# Designing a minibinder against a Knr4/Smi1-like protein

The target is a Knr4/Smi1-like domain-containing protein from Alphaproteobacteria. The site is a patch of strands carrying aromatic, aliphatic and charged side chains, bordered by loops and helices.

Target sequence: MRGKLVGRLAVGKSSDTIGRWTKGYTQSELDRAQRRFGLVFPPDLVALLRRKRPVDGHDWMDDRAIRQALDWPFEGLRKSVEQGQLWWPEWGKLPSSARAREQVLREVVSRAPKLIPLIGHRYLPEQPHEAGNPVFSIFYTDAIYYGANLKDYFEREFTSWNSKPWPSQIKYVPFWSDLVERFAQNRNHT

Starting binder, 65 residues: MTIEERVKAVVARLKRFLGDDSIESELDEDGIVYMTDSDGDRYRVDLSKPPDHFHPPPPEKIERR

Predicted starting complex, target first:
């Protein structure tokens, strides 16, 4: 009931919003989200989301939206395989059936770190379980770094993309960093 | 590259990713290209973000109600 309240705190959830940030999650909410979706958030993500959450971020209390965001990277890769746009030599010979191709892709991706959705198609890898993992943007095979780490990502996303140069090295994340590198090589040679 | 050429490039790229020849597009005054596929799904690309690292800004699928 917020209808009769006045003042900043009494206006409800809109008064908790400062720019593109709003009230964070409780620890109980984060614990439930991690259990429900089978995820373990890196420590810097927990610290952030306990303090504040992005207004445009995925709502961890909205099961359907989260499941859609979690499915997005794999489904985009699967469609890319079916369109003849993705098959790495290390995966072996391209199978003749769509079911076999999907099975190979699922096995490969299942060994990769899970991706935790942030905003839109931007993701923080679950592993390694430590602070400082890079943020990816994943759209089919179009994979790029969107931040060298969580703090850097939000500075670029919420203030200015070009506010500072990229570091000379970005932490390697199995499979996802490889996807970034292979996509970049294809762009440079086309 | 002109703004029109950049719009055509991001639209063409989305067509290829989706396998959809009938993407409609609209550029707003803030440099955002909105794109709609044949199923009514919506996407955006912010052209004010220059290429970083290796390529132009990736598209982002957005929700419609």
């Amino acid at each position: 009931m917020r209808g009769k309240l006045v003042g900043r705190l009494a206006v409800g959830k809109s008064s908790d919003t400062i720019g593109r940030w709003t009230k964070g999650y409780t620890q109980s909410e984060l614990d439930r989200a991690q259990r429900r979706f089978g995820l373990v958030f890196p420590p810097d993500l927990v610290a952030l989301l306990r303090r504040k959450r992005p207004v445009d971020g995925h709502d961890w209390m909205d099961d359907r939206a989260i499941r859609q965001a979690l499915d997005w990277p794999f489904e985009g890769l699967r469609k890319s395989v079916e369109q003849g746009q993705l098959w790495w030599p290390e995966w072996g010979k391209l199978p003749s059936s769509a079911r076999a191709r999907e099975q190979v892709l699922r096995e490969v991706v299942s060994r990769a770190p899970k991706l935790i959705p942030l905003i839109g198609h931007r993701y923080l890898p679950e592993q390694p379980h430590e602070a400082g993992n890079p943020v990816f943007s994943i759209f089919y095979t179009d994979a790029i770094y969107y931040g060298a780490n969580l703090k850097d990502y939000f500075e670029r996303e919420f203030t200015s993309w070009n506010s500072k140069p990229w570091p000379s090295q970005i932490k390697y994340v199995p499979f996802w960093s490889d996807l970034v590198e292979r996509f970049a090589q294809n762009r440079n040679h086309t | 590259m002109t703004i029109e050429e950049r719009v055509k490039a991001v639209v063409a790229r989305l067509k290829r990713f989706l396998g959809d020849d009938s993407i409609e597009s609209e550029l707003d005054e803030d440099g955002i290209v909105y794109m709609t596929d044949s199923d009514g799904d919506r996407y955006r690309v912010d052209l004010s973000k220059p290429p970083d690292h290796f390529h132009p800004p990736p598209p982002e699928k957005i929700e419609r109600r």

The binder meets this site mainly through its first helix and a long C-terminal loop, both of which reach target Phe139. All structures here are predicted, and every statement about binding rests on computed assessments of their interfaces rather than on measurement. Each variant is made from the running best and compared with it.

## F54S

What happens when serine replaces binder Phe54, a loop residue that only grazes target Arg187?

The change is predicted to boost binding and is carried forward. Ser54 forms a hydrogen bond to Arg187, although binder His53 loses its contact with target Trp166. A hydroxyl probably suits this lightly buried position better than a wholly nonpolar side chain does.

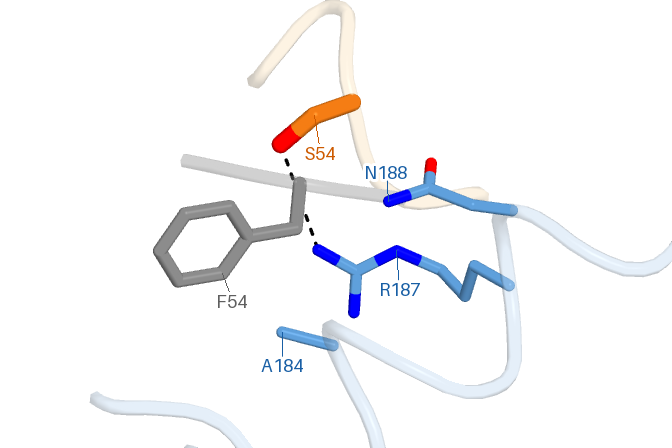
F54S near target Ala184, Arg187 and Asn188, with the old side chain in gray, the new one in orange and target residues in blue. Each close-up shows one of several predicted models, with close polar atoms joined by dashes; the description keeps to bonds found in a majority of the models.

## R16Q

Arg16, in the binder's first helix, makes a backbone hydrogen bond with target Gln85. How does glutamine fare in its place?

The prediction hardly moves, and the running best keeps arginine. Gln16 merely brushes target Gln83 and Gln85. Elsewhere, binder His55 gains a hydrogen bond to target Arg187 and binder Pro58 meets target Asp142, which may offset the lost bond.

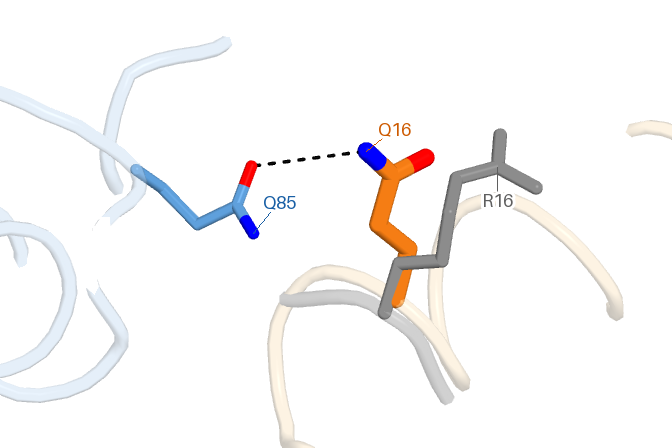
R16Q beside target Gln85.

## F17L

Binder Phe17 lies against target Phe139, Tyr140, Asp142 and Phe183 and makes a backbone hydrogen bond with target Gln83. What does leucine do at this helix position?

This variant comes out ahead in the prediction and becomes the running best. Leu17 keeps the contacts with Phe139 and Asp142, and its binder neighbor Leu18 now reaches Phe139 too. Leucine has fewer partners, but its shape may let the helix settle more comfortably around that ring.

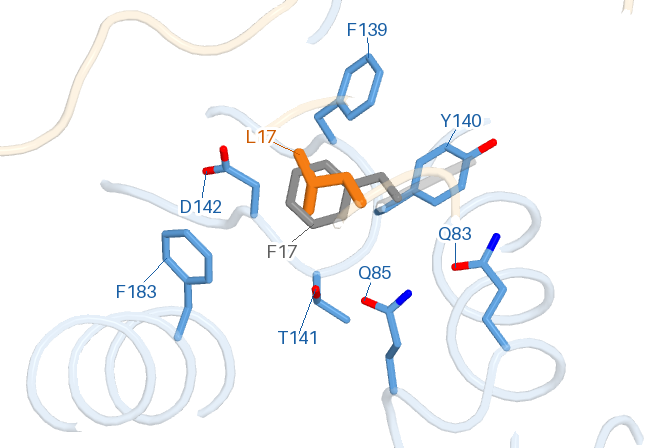
F17L among target Gln83, Phe139, Tyr140, Asp142 and Phe183.

## H55N

In the binder's loop, His55 hydrogen-bonds to target Asp142 and rests against target Ile144, Phe183 and Arg187. What follows when it becomes asparagine?

The modelled interface deteriorates, so histidine stays. Asn55 retains only a slight contact with Arg187. The binder shifts, bringing its Asp52 against target Trp166 and its Ser54 against Ile144. An amide can mimic some of histidine's hydrogen bonding, but it probably cannot replace the ring's packing surface.

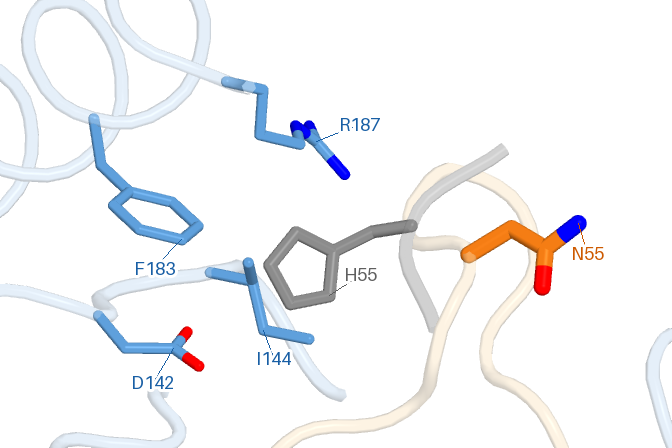
H55N with target Asp142, Ile144, Phe183 and Arg187.

## K49N

Binder Lys49 forms a salt bridge from the loop to target Glu157. How does an uncharged asparagine compare?

The two are about level in the prediction, and lysine is retained. Asn49 only skims target Arg2, Ser160 and Trp161. In the shifted pose, binder His55 meets Trp161 and binder Pro58 meets target Ser137. Either the salt bridge adds little, as is common for exposed charge pairs, or the new packing may compensate.

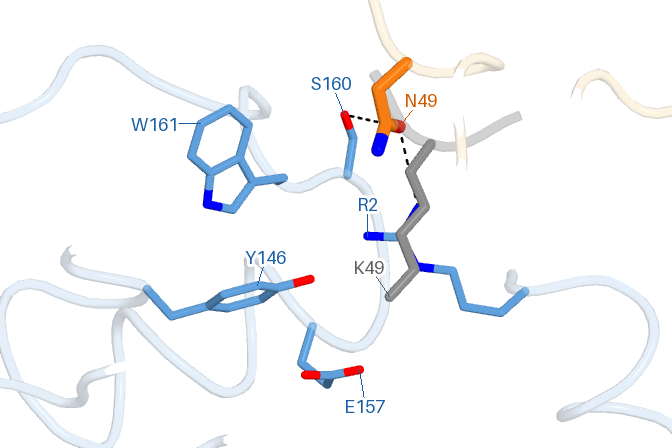
K49N near target Arg2, Glu157, Ser160 and Trp161.

## L18Y

Binder Leu18 sits against target Phe139 and Tyr140, with a backbone hydrogen bond to target Gln83. What if this helix position carries tyrosine?

The variant scores far below the running best and is set aside. The binder can no longer be placed reliably, so its new contacts are unknown. One possibility is that a long, rigid ring with a polar tip does not fit where leucine did.

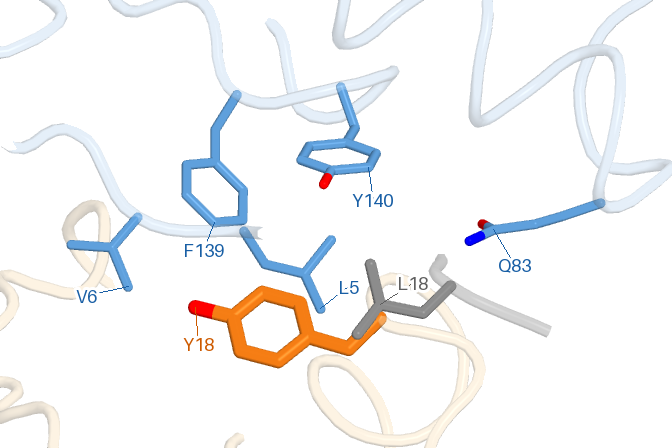
L18Y with target Leu5, Val6, Gln83, Phe139 and Tyr140.

## K61T

Near the binder's C-terminus, Lys61 lies against target Trp72 and makes a backbone hydrogen bond with target His121. What is the effect of threonine here?

It is predicted to diminish binding sharply, and Lys61 stays. No dependable pose emerges to explain the loss. Lysine's flexible methylene chain can lie along a tryptophan ring, and a short side chain that branches next to the backbone may be unable to do so.

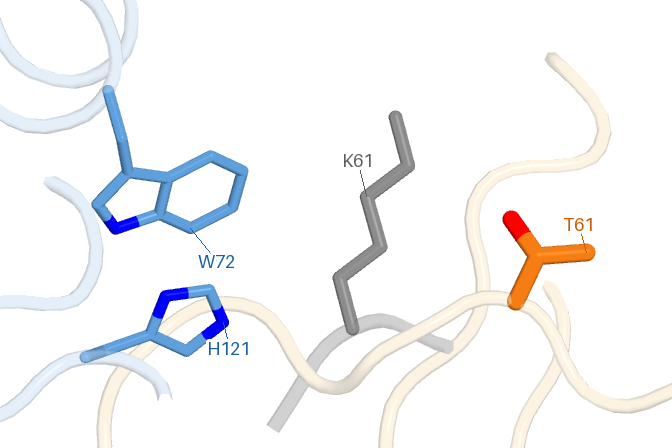
K61T laid onto the earlier design's pose, beside target Trp72 and His121.

## P58I

Binder Pro58 touches Ile144 and Tyr146 on the target's strands. How does the loop respond to isoleucine?

The modelled interface improves, making this the running best. Ile58 contacts target Phe139, Asp142 and Ile144, and the pose shifts. Binder Ser54 now hydrogen-bonds to target Trp161, binder His55 leaves Ile144 and meets Trp161, and binder Pro56 moves onto Ile144. Binder Leu18 loses its contact with Phe139, and binder Lys49 its salt bridge.

Isoleucine probably covers the hydrophobic strand surface better, though freeing the backbone from proline's ring may also help.

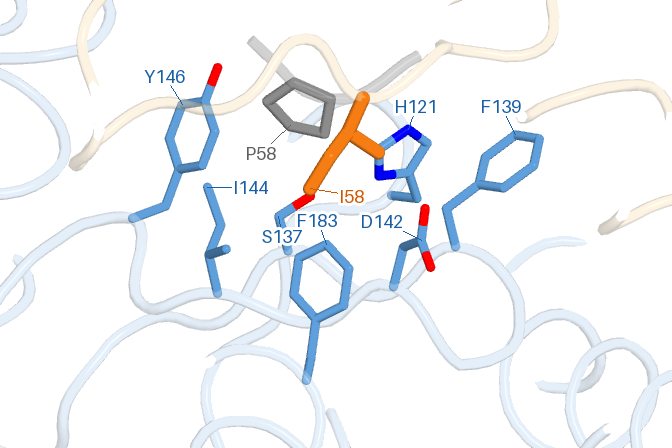
P58I among target Phe139, Asp142, Ile144 and Tyr146.

## P50V

In the running best, Pro50 of the binder's loop has no consistent contact with the target. What comes of changing it to valine?

The variant comes out far behind in the prediction and is dropped. Val50 only grazes target Trp161 and Asn162. As the pose shifts, binder Leu18 returns to target Phe139 and binder Lys49 to target Glu157, while binder Ser54 loses its bond to Trp161. These contacts do not explain so large a loss, so proline may matter by holding the loop in shape.

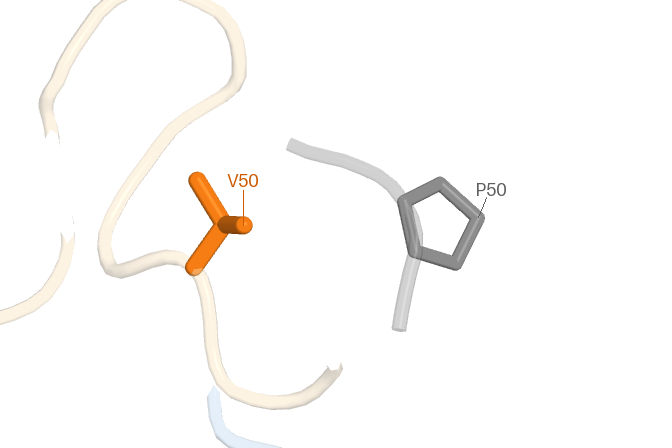
P50V with the old binder laid onto the new pose and no target residue close enough to draw.

## K61Q

Binder Lys61 now touches just Trp72 on the target. Where does glutamine leave the design?

Predicted binding is essentially unchanged, and the running best keeps lysine. Gln61 holds on to Trp72, adds packing and a backbone-to-backbone hydrogen bond with target Val6, and makes a backbone hydrogen bond with target His121. Taken with threonine, this suggests that a long, flexible side chain matters more here than a positive charge.

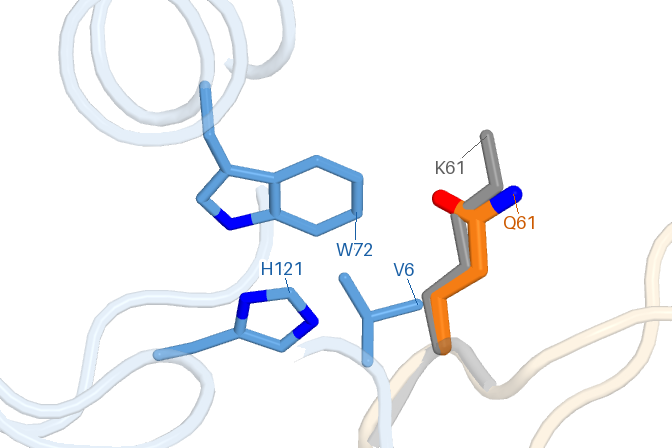
K61Q with target Val6, Trp72 and His121.

## K61Y

What if binder Lys61, lying against target Trp72, becomes tyrosine instead?

The modelled interface deteriorates badly, so lysine remains. Tyr61 still touches Trp72, but the binder shifts and its Pro56 loses contact with target Phe183. Accommodating a rigid ring may displace the rest of the loop, which would fit the preference for flexible lysine or glutamine.

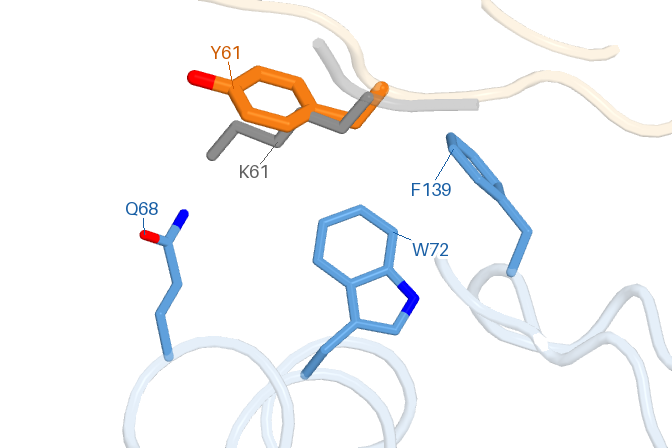
K61Y near target Gln68, Trp72 and Phe139.

## S54Y

Binder Ser54 hydrogen-bonds to target Trp161 in the running best. How does tyrosine compare?

It scores about the same, and serine is kept. Tyr54 finds no lasting partner. In the shifted pose, binder His55 touches target Tyr145 and hydrogen-bonds to target Trp166, while binder Leu18 replaces binder Ile58 against target Phe139. Small size therefore seems inessential here. Tyrosine shares serine's hydroxyl, but phenylalanine was assessed in a different background, so a preference for polarity is only tentative.

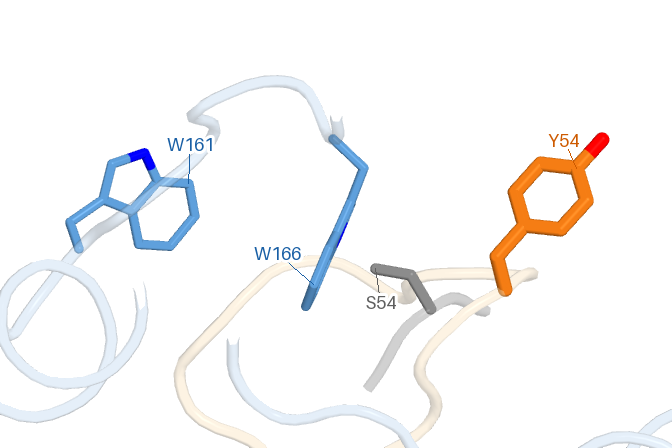
S54Y with target Trp161 and Trp166.

## P56W

Binder Pro56 nestles against target Ile144, Phe183 and Arg187. What does tryptophan do in this part of the loop?

The change is predicted to diminish binding greatly and is not kept. Of those partners, Trp56 retains only Arg187. The pose shifts, with binder Ile58 reaching target Ser137 and binder Ser54 losing its bond to target Trp161. The indole is probably too bulky for this spot, and the loop may also miss proline's stiffness.

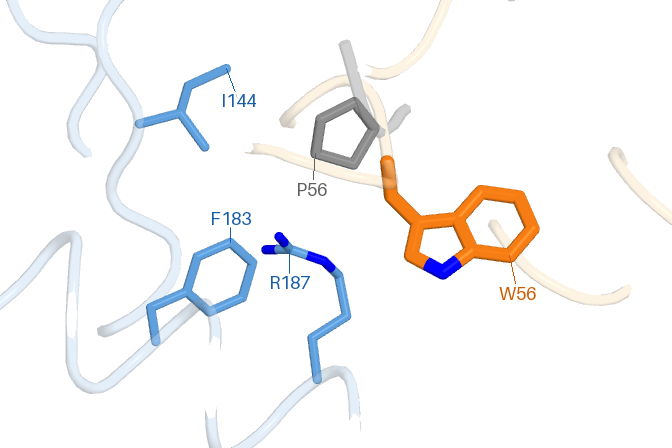
P56W beside target Ile144, Phe183 and Arg187.

## L17V

Binder Leu17 contacts target Phe139 and Asp142. What happens when it is shortened to valine?

The variant scores below the running best, which keeps leucine. Val17 touches target Tyr140, Asp142 and Phe183 but misses Phe139. The shifted binder gains a salt bridge from its Asp41 to target Lys79, yet loses contacts with target Gln85 and Trp161 and brings its Arg13 close to the like charge of target Arg187. Leucine appears to offer the reach that valine lacks without the bulk of phenylalanine.

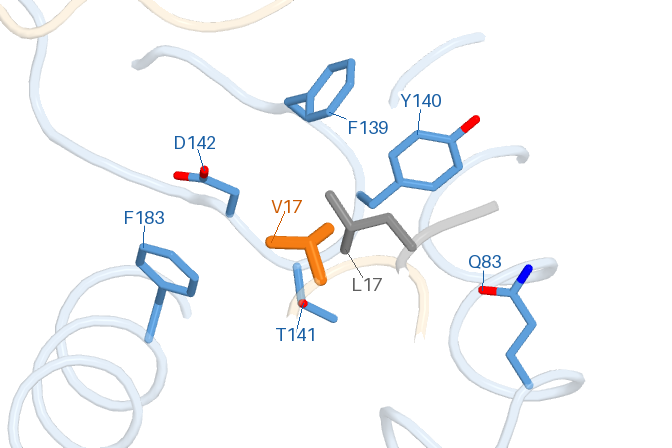
L17V among target Phe139, Tyr140, Asp142 and Phe183.

## R13N

From the binder's first helix, Arg13 forms a salt bridge with target Asp142. How does the design fare with asparagine there?

It comes out far behind in the prediction, and arginine stays. Asn13 scarcely reaches Asp142, the pose shifts, and binder Pro56 parts from target Phe183. Because nonpolar binder side chains also crowd Asp142, this acid may particularly need a long, positively charged partner.

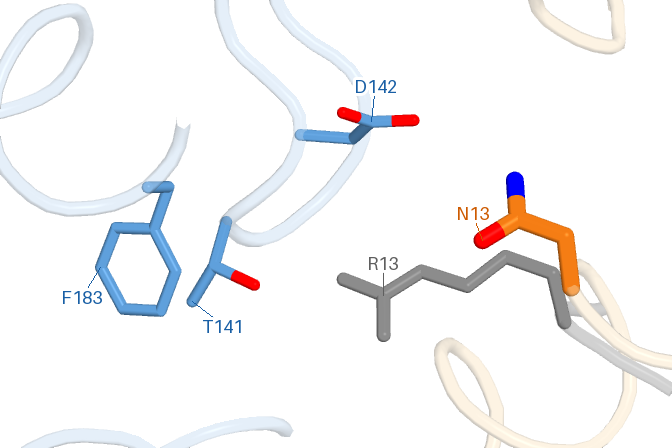
R13N near target Thr141, Asp142 and Phe183.

## F17L/F54S/P58I

The best design overall carries F17L/F54S/P58I. It scores far above the start, and its interface is predicted with confidence.

Final binder sequence: MTIEERVKAVVARLKRLLGDDSIESELDEDGIVYMTDSDGDRYRVDLSKPPDHSHPPIPEKIERR

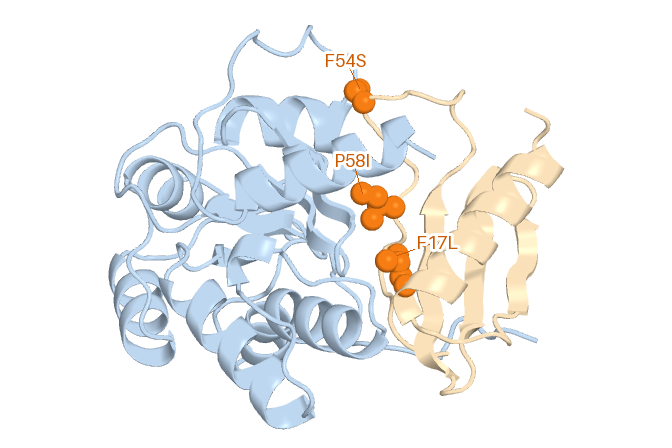
The final complex, with the target in pale blue, the binder in pale orange and the side chains of F17L/F54S/P58I as orange spheres.

## What this target wants from a binder

The predictions favor nonpolar cover over target Phe139 and Ile144. Binder Leu14, Leu17, Tyr43, Ile58 and Pro59 surround the former, while Pro56 and Ile58 cover the latter. Medium-sized aliphatic side chains do best among those tried at binder positions 17, 18 and 58, as does compact proline at 56.

Around this core, they favor binder Arg13 paired with target Asp142, binder His55 against target Tyr146 and Trp161, and a flexible lysine or glutamine at binder position 61 beside target Trp72. Binder Pro50 is preferred despite having no steady partner. Binder Glu60 pairs with target Arg122, though no variant tests its importance. Binder positions 16, 49 and 54 allow more freedom, with serine favored over the starting phenylalanine at 54.

The predictions argue against large aromatic rings at binder positions 17, 18, 56 and 61, short branched side chains at 17, 50 and 61, and asparagine in place of Arg13 or His55.